Designing a nanobody against an ArsR family transcriptional regulator

The target is an ArsR family transcriptional regulator from Candidatus Lokiarchaeota: MSELTEKIADFLKVLSDQTRLEILELLKNGEKTSKDIQTTLDKSQSTVSQHLKRLYDEDLILFEEKDNLKYYKIKYYYIFKILSFIQSFVITLQKDKVRKLTEYDRYDTLT

The starting nanobody, numbered sequentially along its chain: QVQLQESGGGLVQAGGSLRLSCAASGNIRSIKEVGWYRQAPGKEREFVAAIPGDGSTFYADSVKGRFTISRDNAKNTVYLQMNSLKPEDTAVYYCASNGQTYWGQGTQVTVSS

In silico complex, binder last:
């Protein structure tokens, strides 16, 4: 139980980075080289390499070597269902936050 | 381990349909996700579709609306229904499981104009 909880926390830390989320979305439609990722996201080689290592170490991506280039790809597409549930809930929280602010603004205006 | 066998490939005219099958055997309880991939001559292998254990489906943009991945748990078989086929769909189609650890041998799909 505590070992699984620790693994869950480590997993969530890997997902808690905007660049890593963008890399996952980029890889959704097919494999990419590090250079493809650098160019598309306008990020340095060292930045992309660090993020790819984090994603690889957490088993979220794989790579295959061809002609001395690494082609990165999604390991399990189920990650996108997980991310879509998180996205839906984040949207719910934002709508509640905006609704509360609109209610206060409308109330202040009337009074 | 897990063995995967593709079938259902062949020659079809553009606009036609084919259904590919990926039959699993061996330690099938260990299978978490099955995917279809394809490789055309002179091109890199690319993702086509995936179906995790919960039945959700994922598709490459190039096949959305034309291809449907599904699963028959009783037969331990995953299907790829390919409709509105185009010459650019010509490739060897592979199924793979468990993070692309297990691969089938591939089945040729040829779409003529």

All structures and shifts in affinity described here are computed, and none has been checked by experiment.

1. E33->V, in CDR1, is expected to reduce affinity sharply. The glutamate lies against target Y76 and Y77 and hydrogen-bonds to the backbone of Y77 and Y78, where a loop enters a helix. Valine cannot form those bonds, which may be why no reliable binding arrangement emerges.

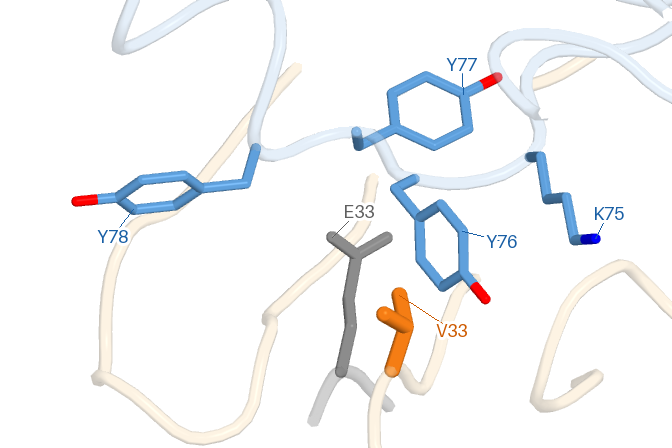
E33->V near target K75 to Y78, with the old side chain gray, the new one orange and target residues blue. In every panel, a dashed line is a polar contact in that particular model; the description keeps to bonds found in a majority of the models.

2. D54->V, in CDR2, is also expected to reduce affinity greatly. Aspartate contacts target Y78 and forms a salt bridge with K81. The valine variant cannot be placed with confidence, suggesting that this charge pair matters.

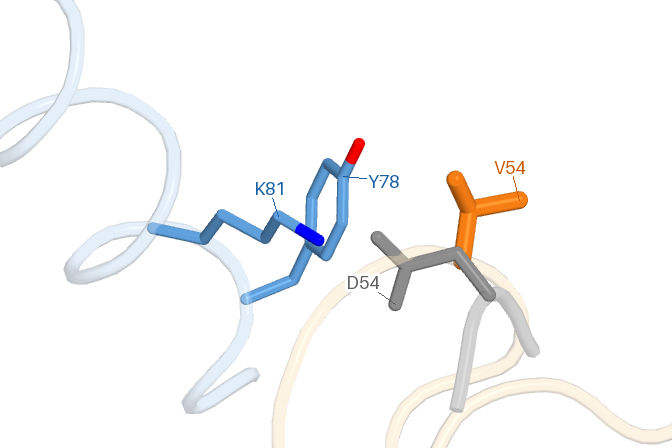
D54->V near target Y78 and K81, overlaid on the earlier pose.

3. With E33->D, affinity is expected to fall. Aspartate keeps the charge but only grazes target K75, Y76 and Y77, and the backbone hydrogen bonds disappear, although binder Q100 gains a bond to target K73. Being one carbon shorter, the side chain probably cannot reach.

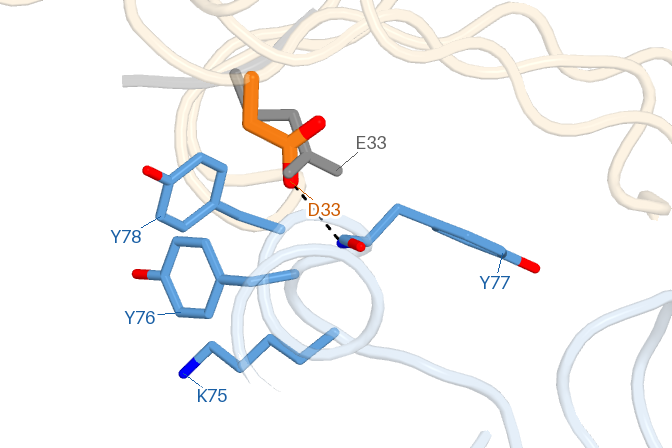
E33->D beside target K75 to Y78.

4. E33->L is expected to reduce affinity severely, and yields no dependable pose. Leucine approaches glutamate in size but has no polar tip, so bulk alone seems unable to replace the bonds to the target backbone.

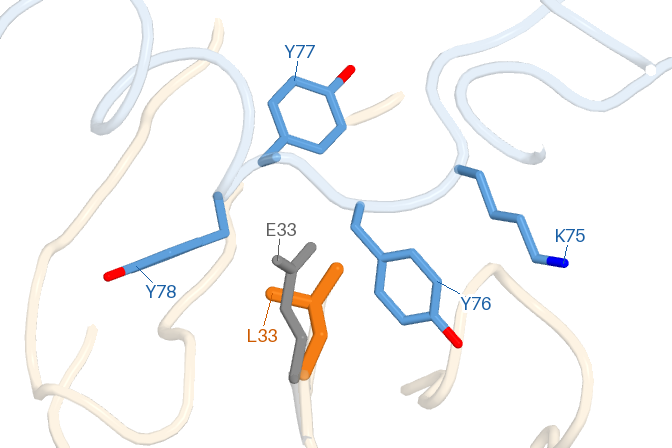
E33->L near target K75 to Y78, overlaid on the earlier pose.

5. Q100->D, in CDR3, is expected to enhance affinity and becomes the running best. Glutamine packs against target L62 and bonds to the I74 backbone, whereas aspartate merely brushes L62. These local losses do not explain the gain. Elsewhere, binder K32 meets target Y76 and binder F47 forms a backbone bond with target N29, though other contacts lapse.

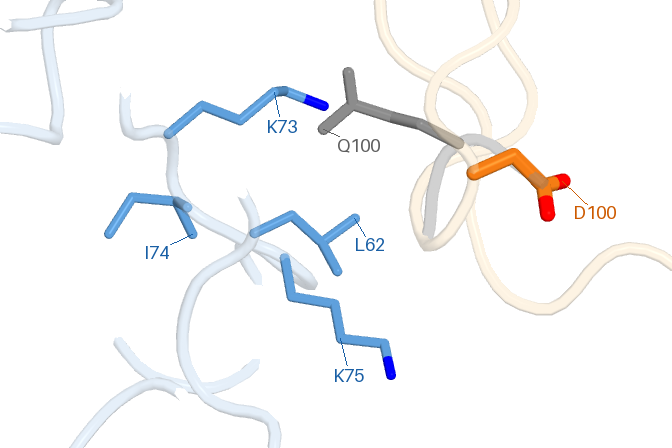
Q100->D beside target L62, K73, I74 and K75.

6. For F58->W, in CDR2, the expectation is reduced affinity. Phenylalanine touches Y77, Y78, F80 and K81 on the target helix. Tryptophan misses Y78, and nearby binder S56 trades its hydrogen bond to K81 for simple contact. The larger ring may fit less well.

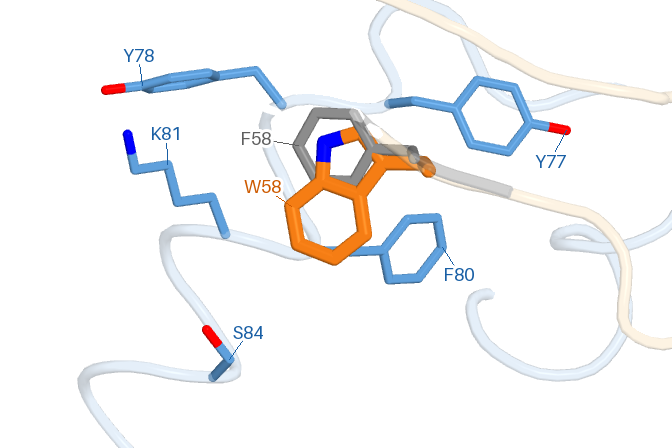
F58->W beside target Y77, Y78, F80, K81 and S84.

7. K32->F/V34->M, both in CDR1, is expected to reduce affinity substantially. F32 adds target Y78 to the Y76 contact that lysine makes, while neither residue at 34 steadily touches the target. The binder shifts, and its F47 loses contact with target N29. Methionine might disturb the nanobody's interior, but the two changes are not separated.

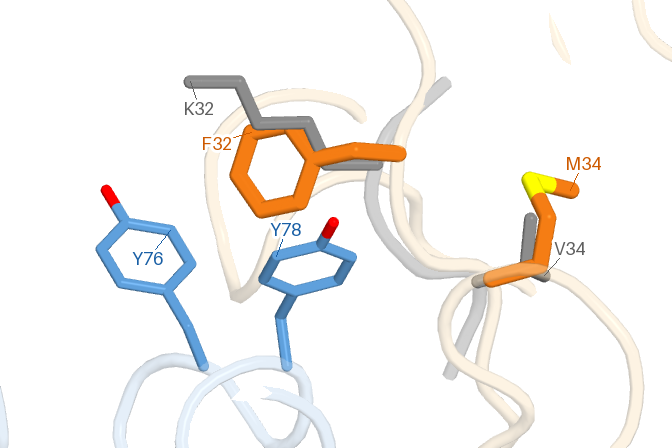
K32->F/V34->M near target Y76 and Y78, with the old binder overlaid on the new pose.

8. A large drop in affinity is expected from E33->M/P52->L/G99->Y/D100->V. No credible complex results. The replaced residues include P52, which rests on target Y78, and G99, whose backbone bonds to that of target K75. Removing E33 could suffice, given the earlier variants, so little can be concluded about the other changes.

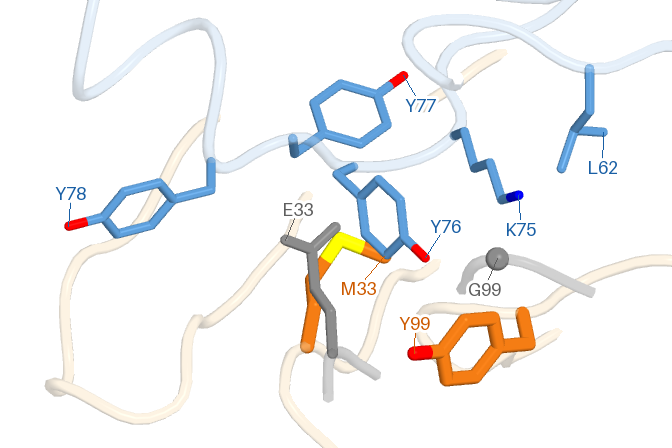
E33->M and G99->Y near target L62 and K75 to Y78.

9. F58->I/G99->Y is expected to reduce affinity. Isoleucine keeps only target Y77 among the ring's partners. Y99 lies against target K75 and Y76 but lacks glycine's backbone bond. Salt bridges from binder R45 to target E64 and from binder D54 to target K81 also break. Either change could be responsible.

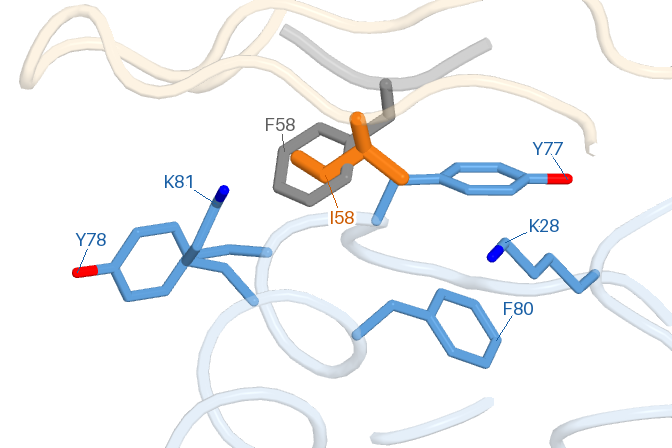
F58->I beside target K28, Y77, Y78, F80 and K81.

10. E33->D, now made alongside D100, is expected to reduce affinity sharply. This time no trustworthy pose is found, reinforcing the inference that bonding to the target's Y77 and Y78 backbone takes glutamate's length as well as its charge.

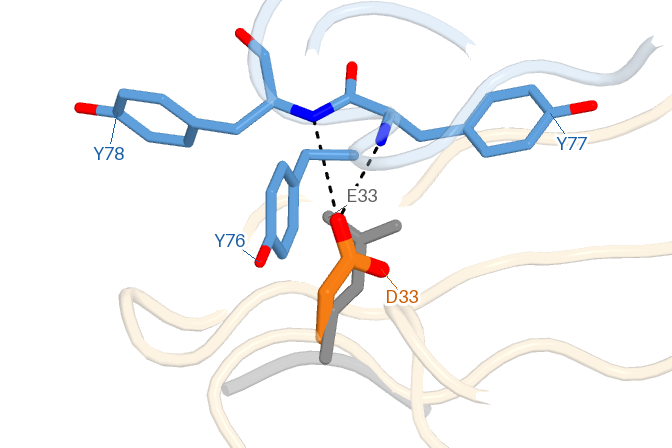
E33->D near target Y76, Y77 and Y78.

11. K32->F/P52->L is expected to enhance affinity, and the running best takes on both changes. F32 again spans target Y76 and Y78. Leucine, in CDR2, extends proline's Y78 contact to target Y77 and K81. The binder shifts, and its F47 backbone bonds to target E31 instead of N29. Broader nonpolar cover of the tyrosines plausibly helps, although neither change is tested alone.

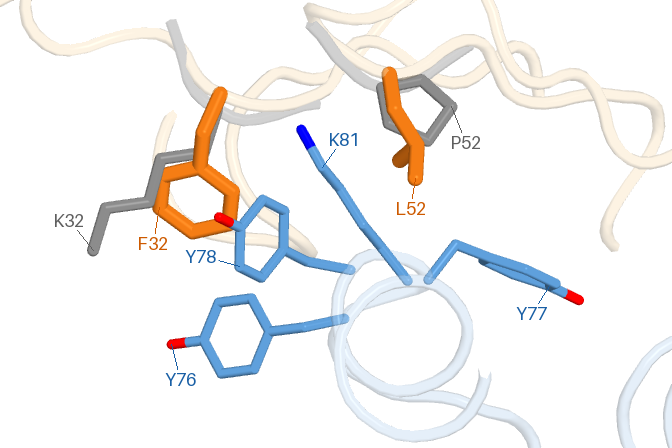
K32->F/P52->L beside target Y76, Y77, Y78 and K81, with the old binder overlaid on the new pose.

12. Enhanced affinity is expected from I31->T/Y59->F/N98->P/D100->Q, and all four changes enter the running best. In CDR3, P98 packs against target Y76, which asparagine only skims. The restored Q100 keeps contact with target L62 and adds hydrogen bonds to K73 and the I74 backbone. Binder position 31 stays clear of the target, and F59 preserves a backbone bond to target N29. The CDR3 contacts are the likeliest explanation, but their contribution is not isolated.

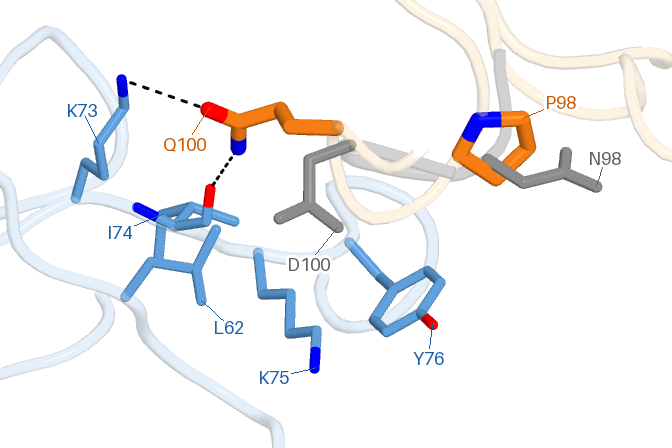
D100->Q and N98->P beside target L62 and K73 to Y76.

13. F32->L/F58->V is expected to reduce affinity markedly. L32 has no lasting contact where the ring covers target Y76 and Y78. V58 scarcely reaches target K28 and Y77 and loses F80, and the salt bridge from binder R45 to target E64 breaks. Smaller aliphatic groups apparently cannot stand in for this pair of rings.

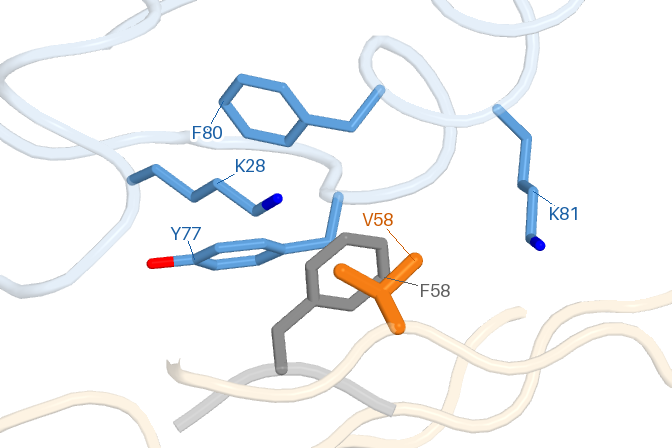
F58->V beside target K28, Y77, F80 and K81.

14. With F32->K/L52->P/F59->Y/P98->S, affinity is expected to fall steeply. K32 makes no steady contact, and P52 retains only target Y78. Y59 loses the backbone bond to target N29, while S98 just grazes target Y76. Thinner packing around the target tyrosines probably accounts for much of the loss.

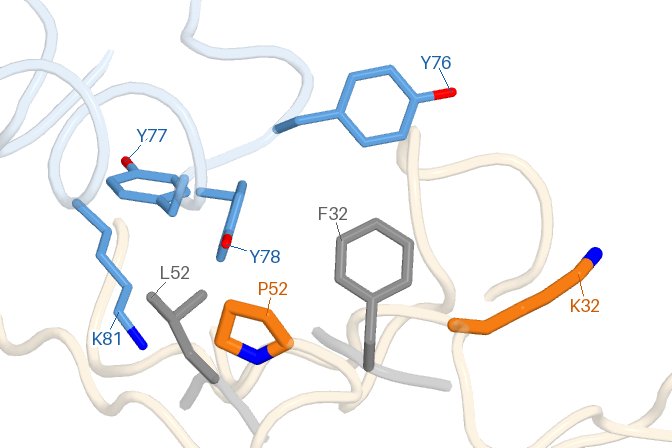
L52->P and F32->K beside target Y76, Y77, Y78 and K81.

15. E33->S/D54->W/F59->L/Q100->E is expected to reduce affinity greatly, and its binding arrangement is unresolved. Serine is probably too short for glutamate's bonds to the target backbone, and tryptophan cannot form a salt bridge with target K81. Either loss could mask the effects at binder positions 59 and 100.

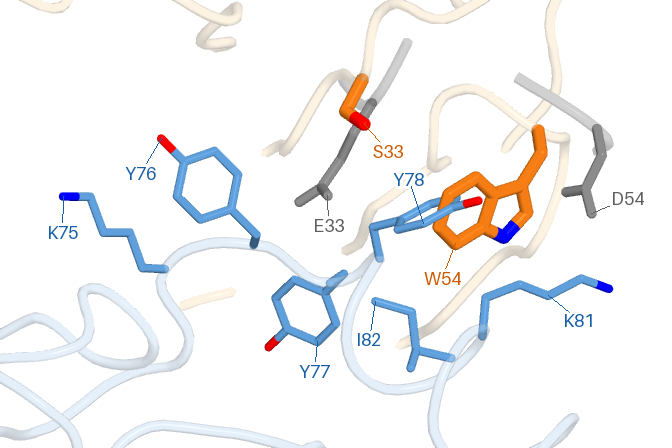
E33->S and D54->W near target K75 to Y78, K81 and I82, overlaid on the earlier pose.

16. For L52->F/D54->N/F59->T/G99->D, a large reduction in affinity is expected. No convincing pose emerges. Asparagine removes the charge that pairs with target K81, phenylalanine may crowd target Y77 and Y78, and aspartate may strain the backbone that bonds to target K75. The individual effects, including that of T59, remain unknown.

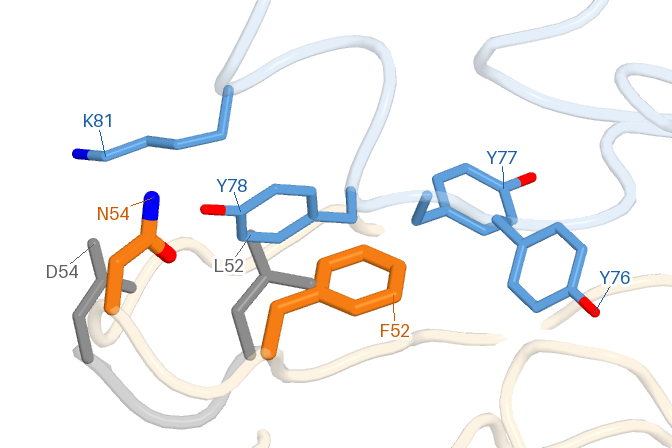
L52->F and D54->N near target Y76, Y77, Y78 and K81, overlaid on the earlier pose.

The best design overall is variant 12, which differs from the start by I31->T/K32->F/P52->L/Y59->F/N98->P. Its interface is confidently modelled, and its predicted affinity is much higher than the starting nanobody's.

Final sequence: QVQLQESGGGLVQAGGSLRLSCAASGNIRSTFEVGWYRQAPGKEREFVAAILGDGSTFFADSVKGRFTISRDNAKNTVYLQMNSLKPEDTAVYYCASPGQTYWGQGTQVTVSS

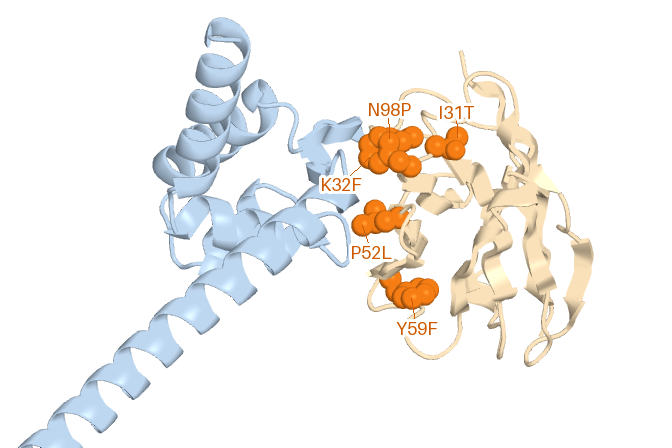
The final complex, with the target pale blue, the binder pale orange and side chains that differ from the start as orange spheres.

The predictions favor a binder that surrounds target Y76, Y77 and Y78 with nonpolar side chains: F32, L52 and P98, supported by F47 and A50. At binder position 58 they favor phenylalanine, which covers target K28, Y77 and F80. Two acidic binder residues appear to anchor this packing: E33, long enough to bond to the Y77 and Y78 backbone, and D54, paired with target K81. At the edge, binder R45 pairs with target E64, G99 bonds to the K75 backbone, and Q100 reaches K73 and I74, although aspartate at 100 is preferred in the starting background.

The predictions argue against shortening E33 or making it nonpolar, removing the charge of D54, and enlarging F58. Smaller residues at 32 and 58 and replacements of V34 or G99 also fare poorly, though only in combination with other changes.